# Side-chain substitutions in a nanobody against ribonuclease VapC

An arginine on a helix of ribonuclease VapC from Rhizobiaceae lay at the heart of the site studied here, reaching both the framework and the third binding loop (CDR3) of a designed nanobody. All structures were computed, and the effects on binding are predictions that have not been tested by experiment.

Target sequence: MPQRIYVDSNIFIYLIDGDDDTRRRALSALEEFDRQNANMFTSELTIAECTIAPIRDQRTDIVAAFHGLLEDPKIVELMAITRDTLGLAANMAARLRLKLPDAIHVATAETLSCGVFLTNDRGIRAPAGIEIRQI

Starting nanobody: QVQLQESGGGLVQAGGSLRLSCAASGSLDRVIMDGWYRQAPGKQREFVAISVLGVAVYAGSVKGRFTISRDNAKNTVYLQMNSLEPEDTAVYYCNVQDPFSLYWGQGTQVTVSA

Predicted complex (target, then binder):
């Protein structure tokens, strides 16, 4: 069975708007999973998280780049946030002491049966069965 | 170790076209991202186009006018630039990354006159 990888927002931010080191590390992790034919997923929340700063800074070229990246299914499958996901996220936020955005990401990953959660956030926690993979 | 050399820059009138080439000294078979960045005088280097995992992504200001491509047989990355505008004037740098290393070219000047 191909691996199912959940990709956190900071990974995509590094691809487009990161420095050379963070971009290299994000790309190397994504290439490794792509080479293994992994299925990669993220949330529609990722669109908002990636675009807030460039919207504020009036960097419309960067906003367009994030939409191009996140909305191409060859890169990642973009998942809607459902009521069921939000219910699970609230439970996870309470149990794992997560901030709500993090809980939405982790709940989406669990709903999709992802075995790996790819991130650069050292503070994120996940339920058993999901490996947090730092870049 | 891969070395990159850009070529194809120059002076062109608005509305014209240029094709930038970025020749690599070694194989690009392991390259997972190739891209073009540009830097105008007094500005920070900015993203123009990348190809990541076989998908081309463009800055909004160049989408539809610029096309990135790669020819692995020739170890070369290309940027086709059409409908050039004076605002495209900059030094253009190619960038490639394999799983282990990141490489930058020296840059080529593109000047678009009104």
């Amino acid at each position: 069975m191909p691996q199912r990888i959940y990709v956190d927002s900071n990974i995509f931010i590094y691809l487009i708007d990161g420095d050379d080191d963070t971009r290299r590390r994000a790309l190397s992790a994504l290439e490794e999973f792509d080479r293994q034919n992994a299925n990669m997923f993220t949330s529609e929340l990722t669109i908002a998280e990636c675009t807030i700063a460039p919207i504020r800074d009036q960097r419309t070229d960067i906003v367009a780049a994030f939409h191009g990246l996140l909305e191409d299914p060859k890169i990642v499958e973009l998942m809607a946030i459902t009521r069921d996901t939000l219910g699970l996220a609230a439970n996870m936020a309470a149990r794992l002491r997560l901030k709500l955005p993090d809980a939405i990401h982790v709940a989406t990953a669990e709903t999709l049966s992802c075995g790996v959660f790819l991130t650069n956030d050292r503070g994120i926690r996940a339920p058993a069965g999901i490996e947090i993979r730092q870049i | 170790q891969v070395q990159l050399q850009e070529s194809g820059g120059g002076l062109v009138q608005a509305g014209g076209s240029l094709r930038l080439s970025c020749a690599a000294s070694g194989s690009l078979d392991r390259v997972i991202m190739d891209g073009w960045y540009r830097q105008a005088p007094g500005k920070q280097r900015e993203f123009v186009a990348i190809s990541v995992l076989g998908v081309a992504v463009y800055a909004g200001s160049v989408k539809g006018r610029f096309t990135i491509s790669r020819d692995n047989a020739k170890n070369t990355v290309y940027l086709q630039m059409n409908s050039l505008e004076p605002e495209d004037t900059a030094v253009y740098y190619c960038n490639v990354q394999d799983p282990f290393s990141l490489y930058w070219g020296q840059g080529t000047q593109v000047t678009v006159s009104a």

Residues were numbered sequentially along each chain, without an antibody numbering scheme. The arginine, target R23, formed hydrogen bonds with binder Y37 and N95. CDR1 and CDR3 lay along the target helix bearing D20, R24, L27 and E31, while CDR2 and the adjoining framework covered target D34, D61, A65, L69 and I75. Every substitution was made in the binder, and each variant was compared with the reference, the best design up to that point.

## Q97->Y

In CDR3, Q97 packed against target R24 and L27 and formed a hydrogen bond to the R24 backbone. Binding under Q97->Y was predicted to be impaired. The tyrosine retained the packing and added contact and a hydrogen bond with target R23, but binder Y37 lost its own bond to R23, and V52 and S61 also lost contacts. The ring may have disturbed an established arrangement around the arginine.

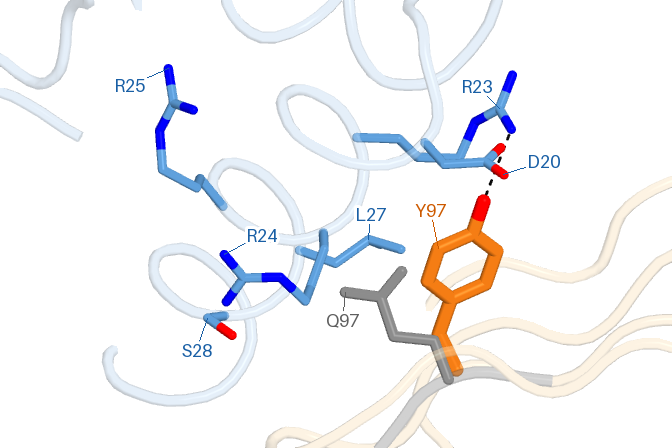
Q97->Y near target R23, R24 and L27, with the old side chain in gray, the new one in orange and target residues in blue. Only one of the repeated predictions is pictured each time, with dashes for its possible hydrogen bonds; the discussion ignores those that don't recur across predictions.

## L53->R

L53, in CDR2, rested against target D34. With arginine here, the binder underperformed the reference in the prediction. R53 formed a salt bridge with D34, yet binder V52 left target L27 and binder S61 lost its hydrogen bonds to target D61. Reaching the aspartate may have shifted the binder at a cost the charge pair could not repay.

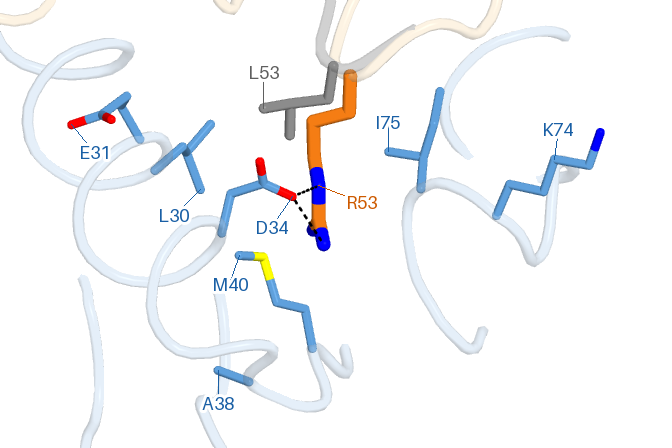
L53->R among target L30, E31, D34 and I75.

## Y58->R

Y58 of CDR2 only grazed target A65. Next to the reference, the Y58->R variant was expected to bind far worse. No reliable model of the complex emerged, and so marginal a contact did not explain the loss.

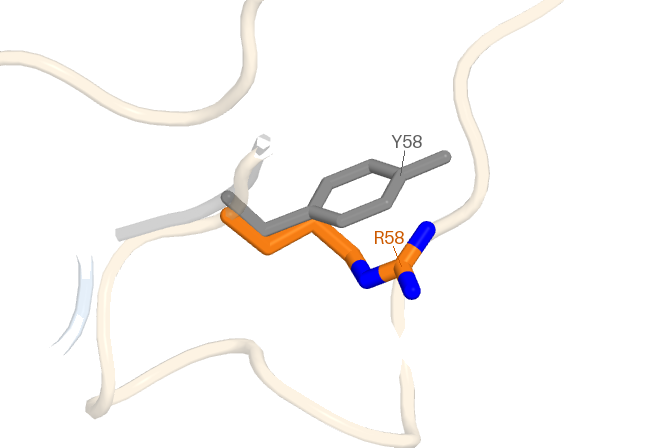
Y58->R, with no target residue near enough to be drawn.

## L53->H

The leucine lying against target D34 was next exchanged for histidine. Predicted binding was severely impaired, and the binder could not be placed with confidence. A rigid, polar ring may have been a poor substitute for an aliphatic chain at this spot.

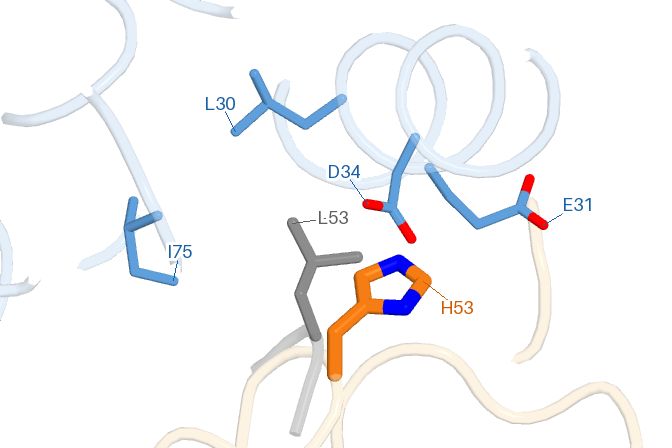
L53->H, laid onto the reference pose, beside target L30, E31, D34 and I75.

## L102->R

L102, in CDR3, packed against target D20. The computed performance of L102->R fell far below that of the reference, with no dependable binding arrangement. Although arginine could in principle pair with D20, its length and the nearby positive charges of target R23 and R24 may have counted against it.

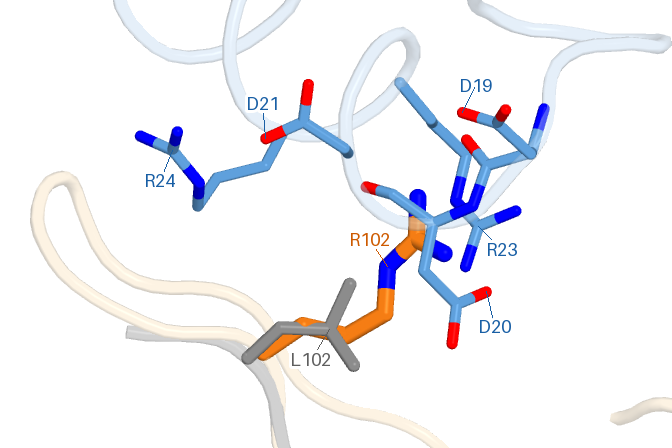
L102->R, overlaid on the reference pose, near target D20, R23 and R24.

## Q97->M

Methionine replaced the glutamine that contacted target L27 and bonded to the R24 backbone. This variant was predicted to bind better and became the reference. M97 gave up the hydrogen bond but packed against target R23, R24 and L27. Binder R30 gained a salt bridge with target E31 and contact with R35, and binder I32 reached target S28, to which binder P99 lost its bond. A flexible nonpolar chain probably suited the hydrocarbon stems of the arginines better than an amide or a bulky ring.

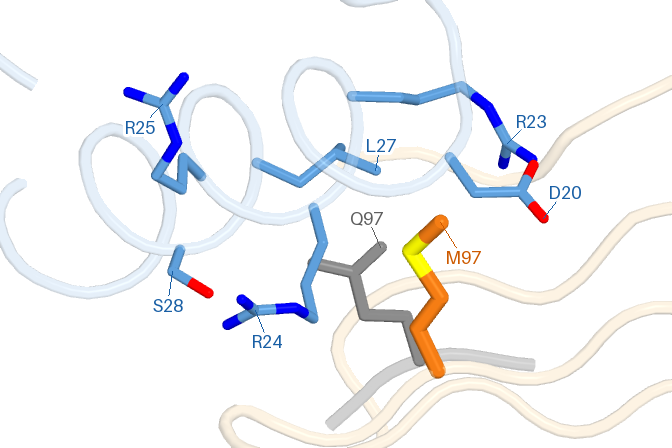
Q97->M alongside target R23, R24 and L27.

## V52->I

V52, in CDR2, packed against target L27. Modelled binding was impaired under V52->I. The isoleucine still touched L27, but the salt bridge between binder R30 and target E31 disappeared. The extra methylene group may have nudged the neighboring loop out of position.

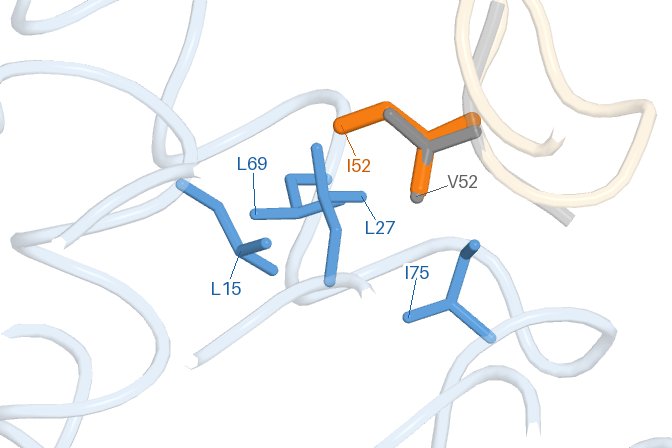
V52->I near target L15, L27, L69 and I75.

## I50->Y

I50 of CDR2 made only faint contact with target L15 and I16. The I50->Y binder was predicted to underperform the reference by a wide margin, and its position on the target was uncertain. The space facing these nonpolar residues may have been too small for a tyrosine ring, or unable to satisfy its hydroxyl group.

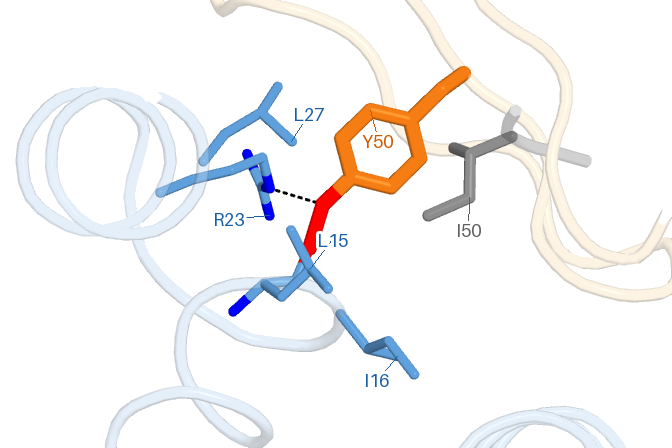
I50->Y facing target L15, I16, R23 and L27.

## V57->D

V57, also in CDR2, sat on target A65 and L69. Relative to the reference, the V57->D variant was expected to bind much worse, and it gave no trustworthy complex. Burying a carboxylate against this hydrophobic patch would probably have stripped it of water without supplying a polar partner.

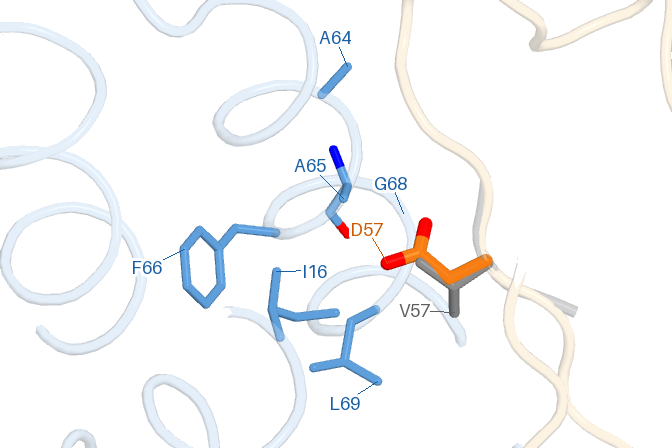
V57->D, placed on the reference pose, near target I16, A65 and L69.

## L102->S

Serine took the place of the leucine lying against target D20. Predicted binding was greatly improved, and this variant, carrying Q97->M and L102->S, became the reference. S102 formed a hydrogen bond with D20, while binder M97 gained contact with D20 and lost it with target L27. A small hydroxyl-bearing residue apparently gave the carboxylate a partner without the bulk of leucine or arginine.

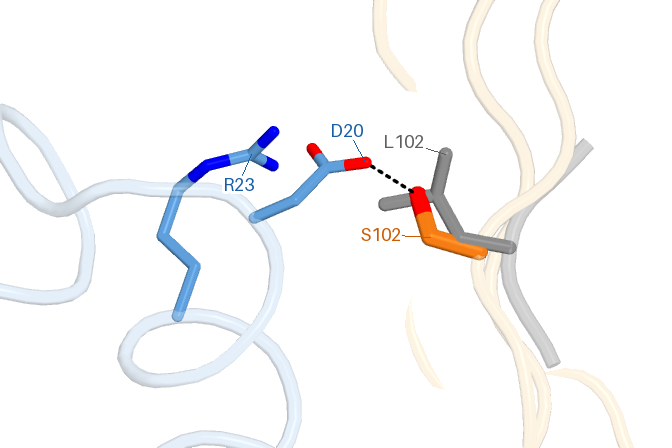
L102->S beside target D20 and R23.

## F100->L

F100, in CDR3, merely brushed target R24. With F100->L, the modelled binder performed like the reference, and the substitution was not retained. The leucine was equally peripheral, suggesting that the aromatic ring had contributed little to the interface.

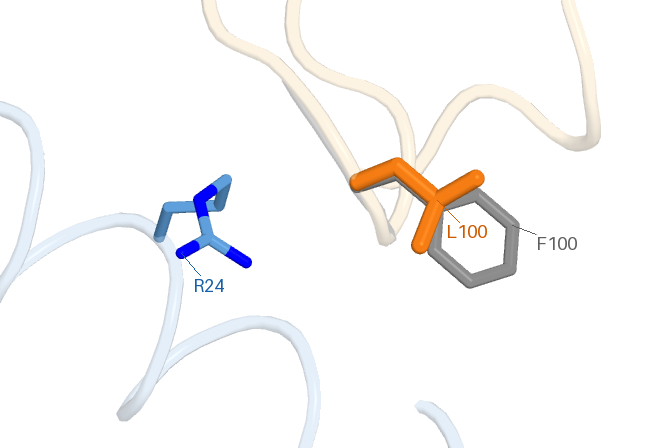
F100->L near target R24.

## L53->M

In the current reference, L53 touched target L30, E31, D34 and I75. The L53->M variant was predicted to bind about equally well and was not carried forward. Methionine exchanged the E31 contact for one with target M40. Together with the arginine and histidine variants, this suggested a preference for nonpolar aliphatic chains despite the acidic neighbors.

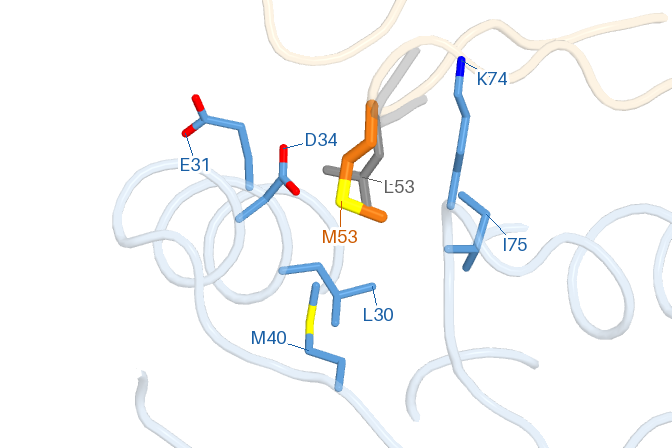
L53->M among target L30, E31, D34, M40 and I75.

## M33->F

M33, in CDR1, packed against target L27. Computed binding was preserved under M33->F, leaving the reference unchanged. The phenylalanine kept that contact. Binder V52 gained target L69, whereas binder L53 and M97 lost target I75 and D20, respectively. Either hydrophobic side chain seemed able to cover L27.

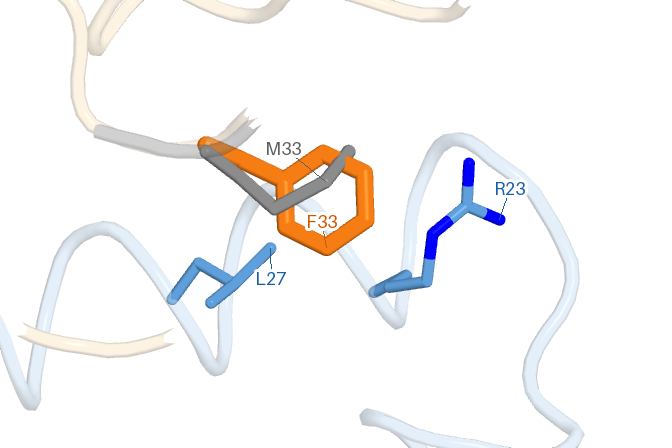
M33->F beside target R23 and L27.

## S101->A

S101 of CDR3 lay at the limit of contact with target R24. The S101->A binder matched the reference in the prediction and was not adopted. Alanine remained just as distant, so the serine hydroxyl probably played little part in recognition.

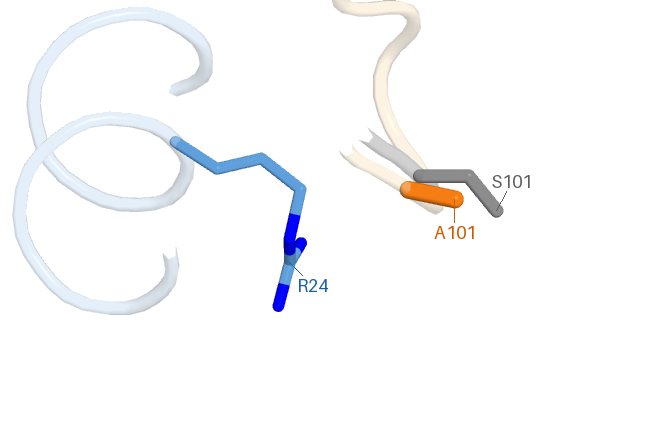
S101->A near target R24.

## V57->F

The valine on target A65 and L69 was then changed to phenylalanine. Next to the reference, this variant was predicted to bind far worse. F57 left A65 and lay against target G68, L69 and I75, while binder F47, V55 and M97 lost contact with target I62, D72 and D20, respectively. The ring may have wedged the surfaces apart. Read alongside V57->D, this implied that the position needed compactness as well as hydrophobicity.

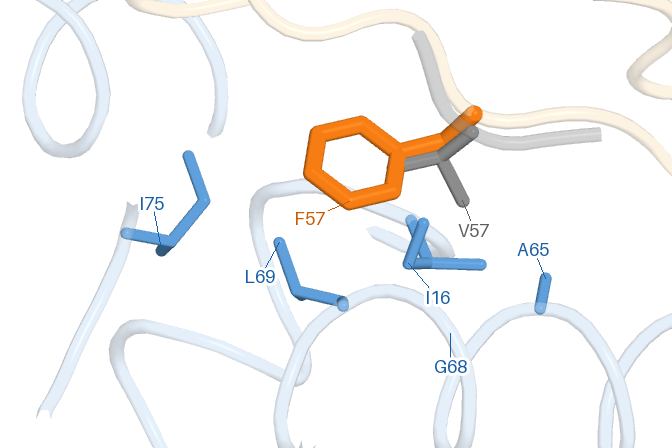
V57->F among target A65, G68, L69 and I75.

## S102->F

Phenylalanine replaced the serine that was hydrogen-bonded to target D20. Binding was expected to be strongly impaired. F102 packed against target D20 and D21 but could not form the bond, and binder R30 lost its contacts with target E31 and R35. As with leucine and arginine, a large side chain seemed ill suited to this position.

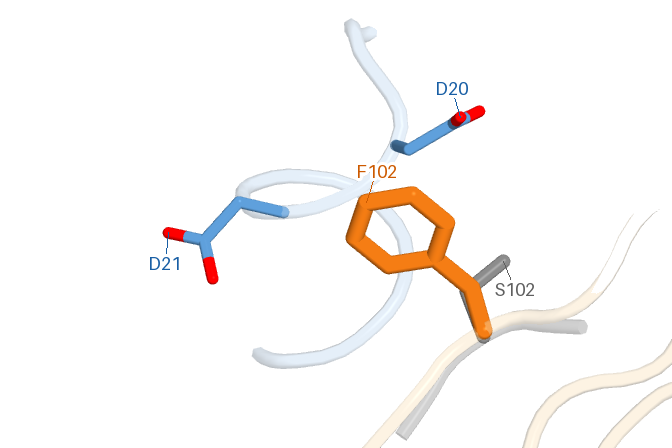
S102->F against target D20 and D21.

## Y58->L

Y58, which now skirted target D61 and A65, was changed to leucine. The modelled binder performed much like the reference, which was kept. L58 made only a glancing contact with A65. The ring thus appeared dispensable, and the earlier result with arginine may have reflected the added charge, although the contacts did not establish this.

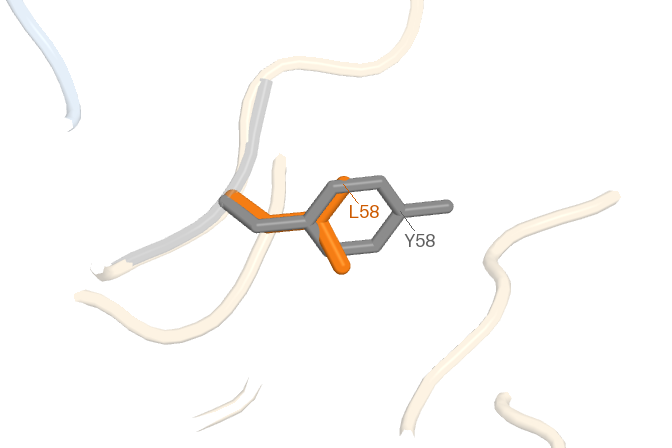
Y58->L, with no target residue within drawing distance.

## The resulting design and the requirements of the site

The best design combined Q97->M and L102->S. It was predicted to bind far better than the starting nanobody, with a confidently modelled interface.

Final sequence: QVQLQESGGGLVQAGGSLRLSCAASGSLDRVIMDGWYRQAPGKQREFVAISVLGVAVYAGSVKGRFTISRDNAKNTVYLQMNSLEPEDTAVYYCNVMDPFSSYWGQGTQVTVSA

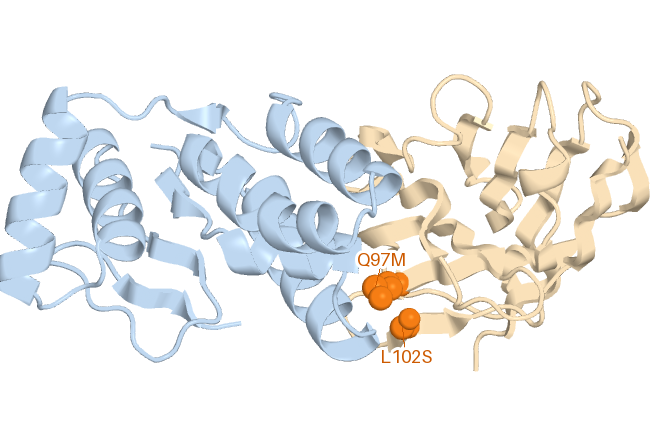
The final complex, with the target in pale blue, the binder in pale orange and the side chains that differ from the start as orange spheres.

On the helix bearing target D20 and R23, the predictions favored a small hydrogen-bonding residue at binder position 102 and a flexible nonpolar chain at 97. These worked alongside bonds from binder W104 to target D20 and from binder Y37 and N95 to target R23. The binder's G60 and S61 bonded to target D61, and its R30 paired with target E31, although none of these supporting residues was itself varied.

Across the nonpolar surface, the models favored hydrophobic side chains of matching size: valine at binder 52 against target L27, valine at 57 against target A65 and L69, and isoleucine over tyrosine at 50. Position 53 accepted leucine or methionine, and 33 accepted methionine or phenylalanine. The peripheral positions 58, 100 and 101 tolerated the uncharged replacements tried.

The predictions disfavored aromatic rings at binder 50, 57, 97 and 102, histidine at 53, extra bulk at 52 and a negative charge at 57. They also argued against arginine at 53, 58 and 102, even where a target aspartate lay within reach.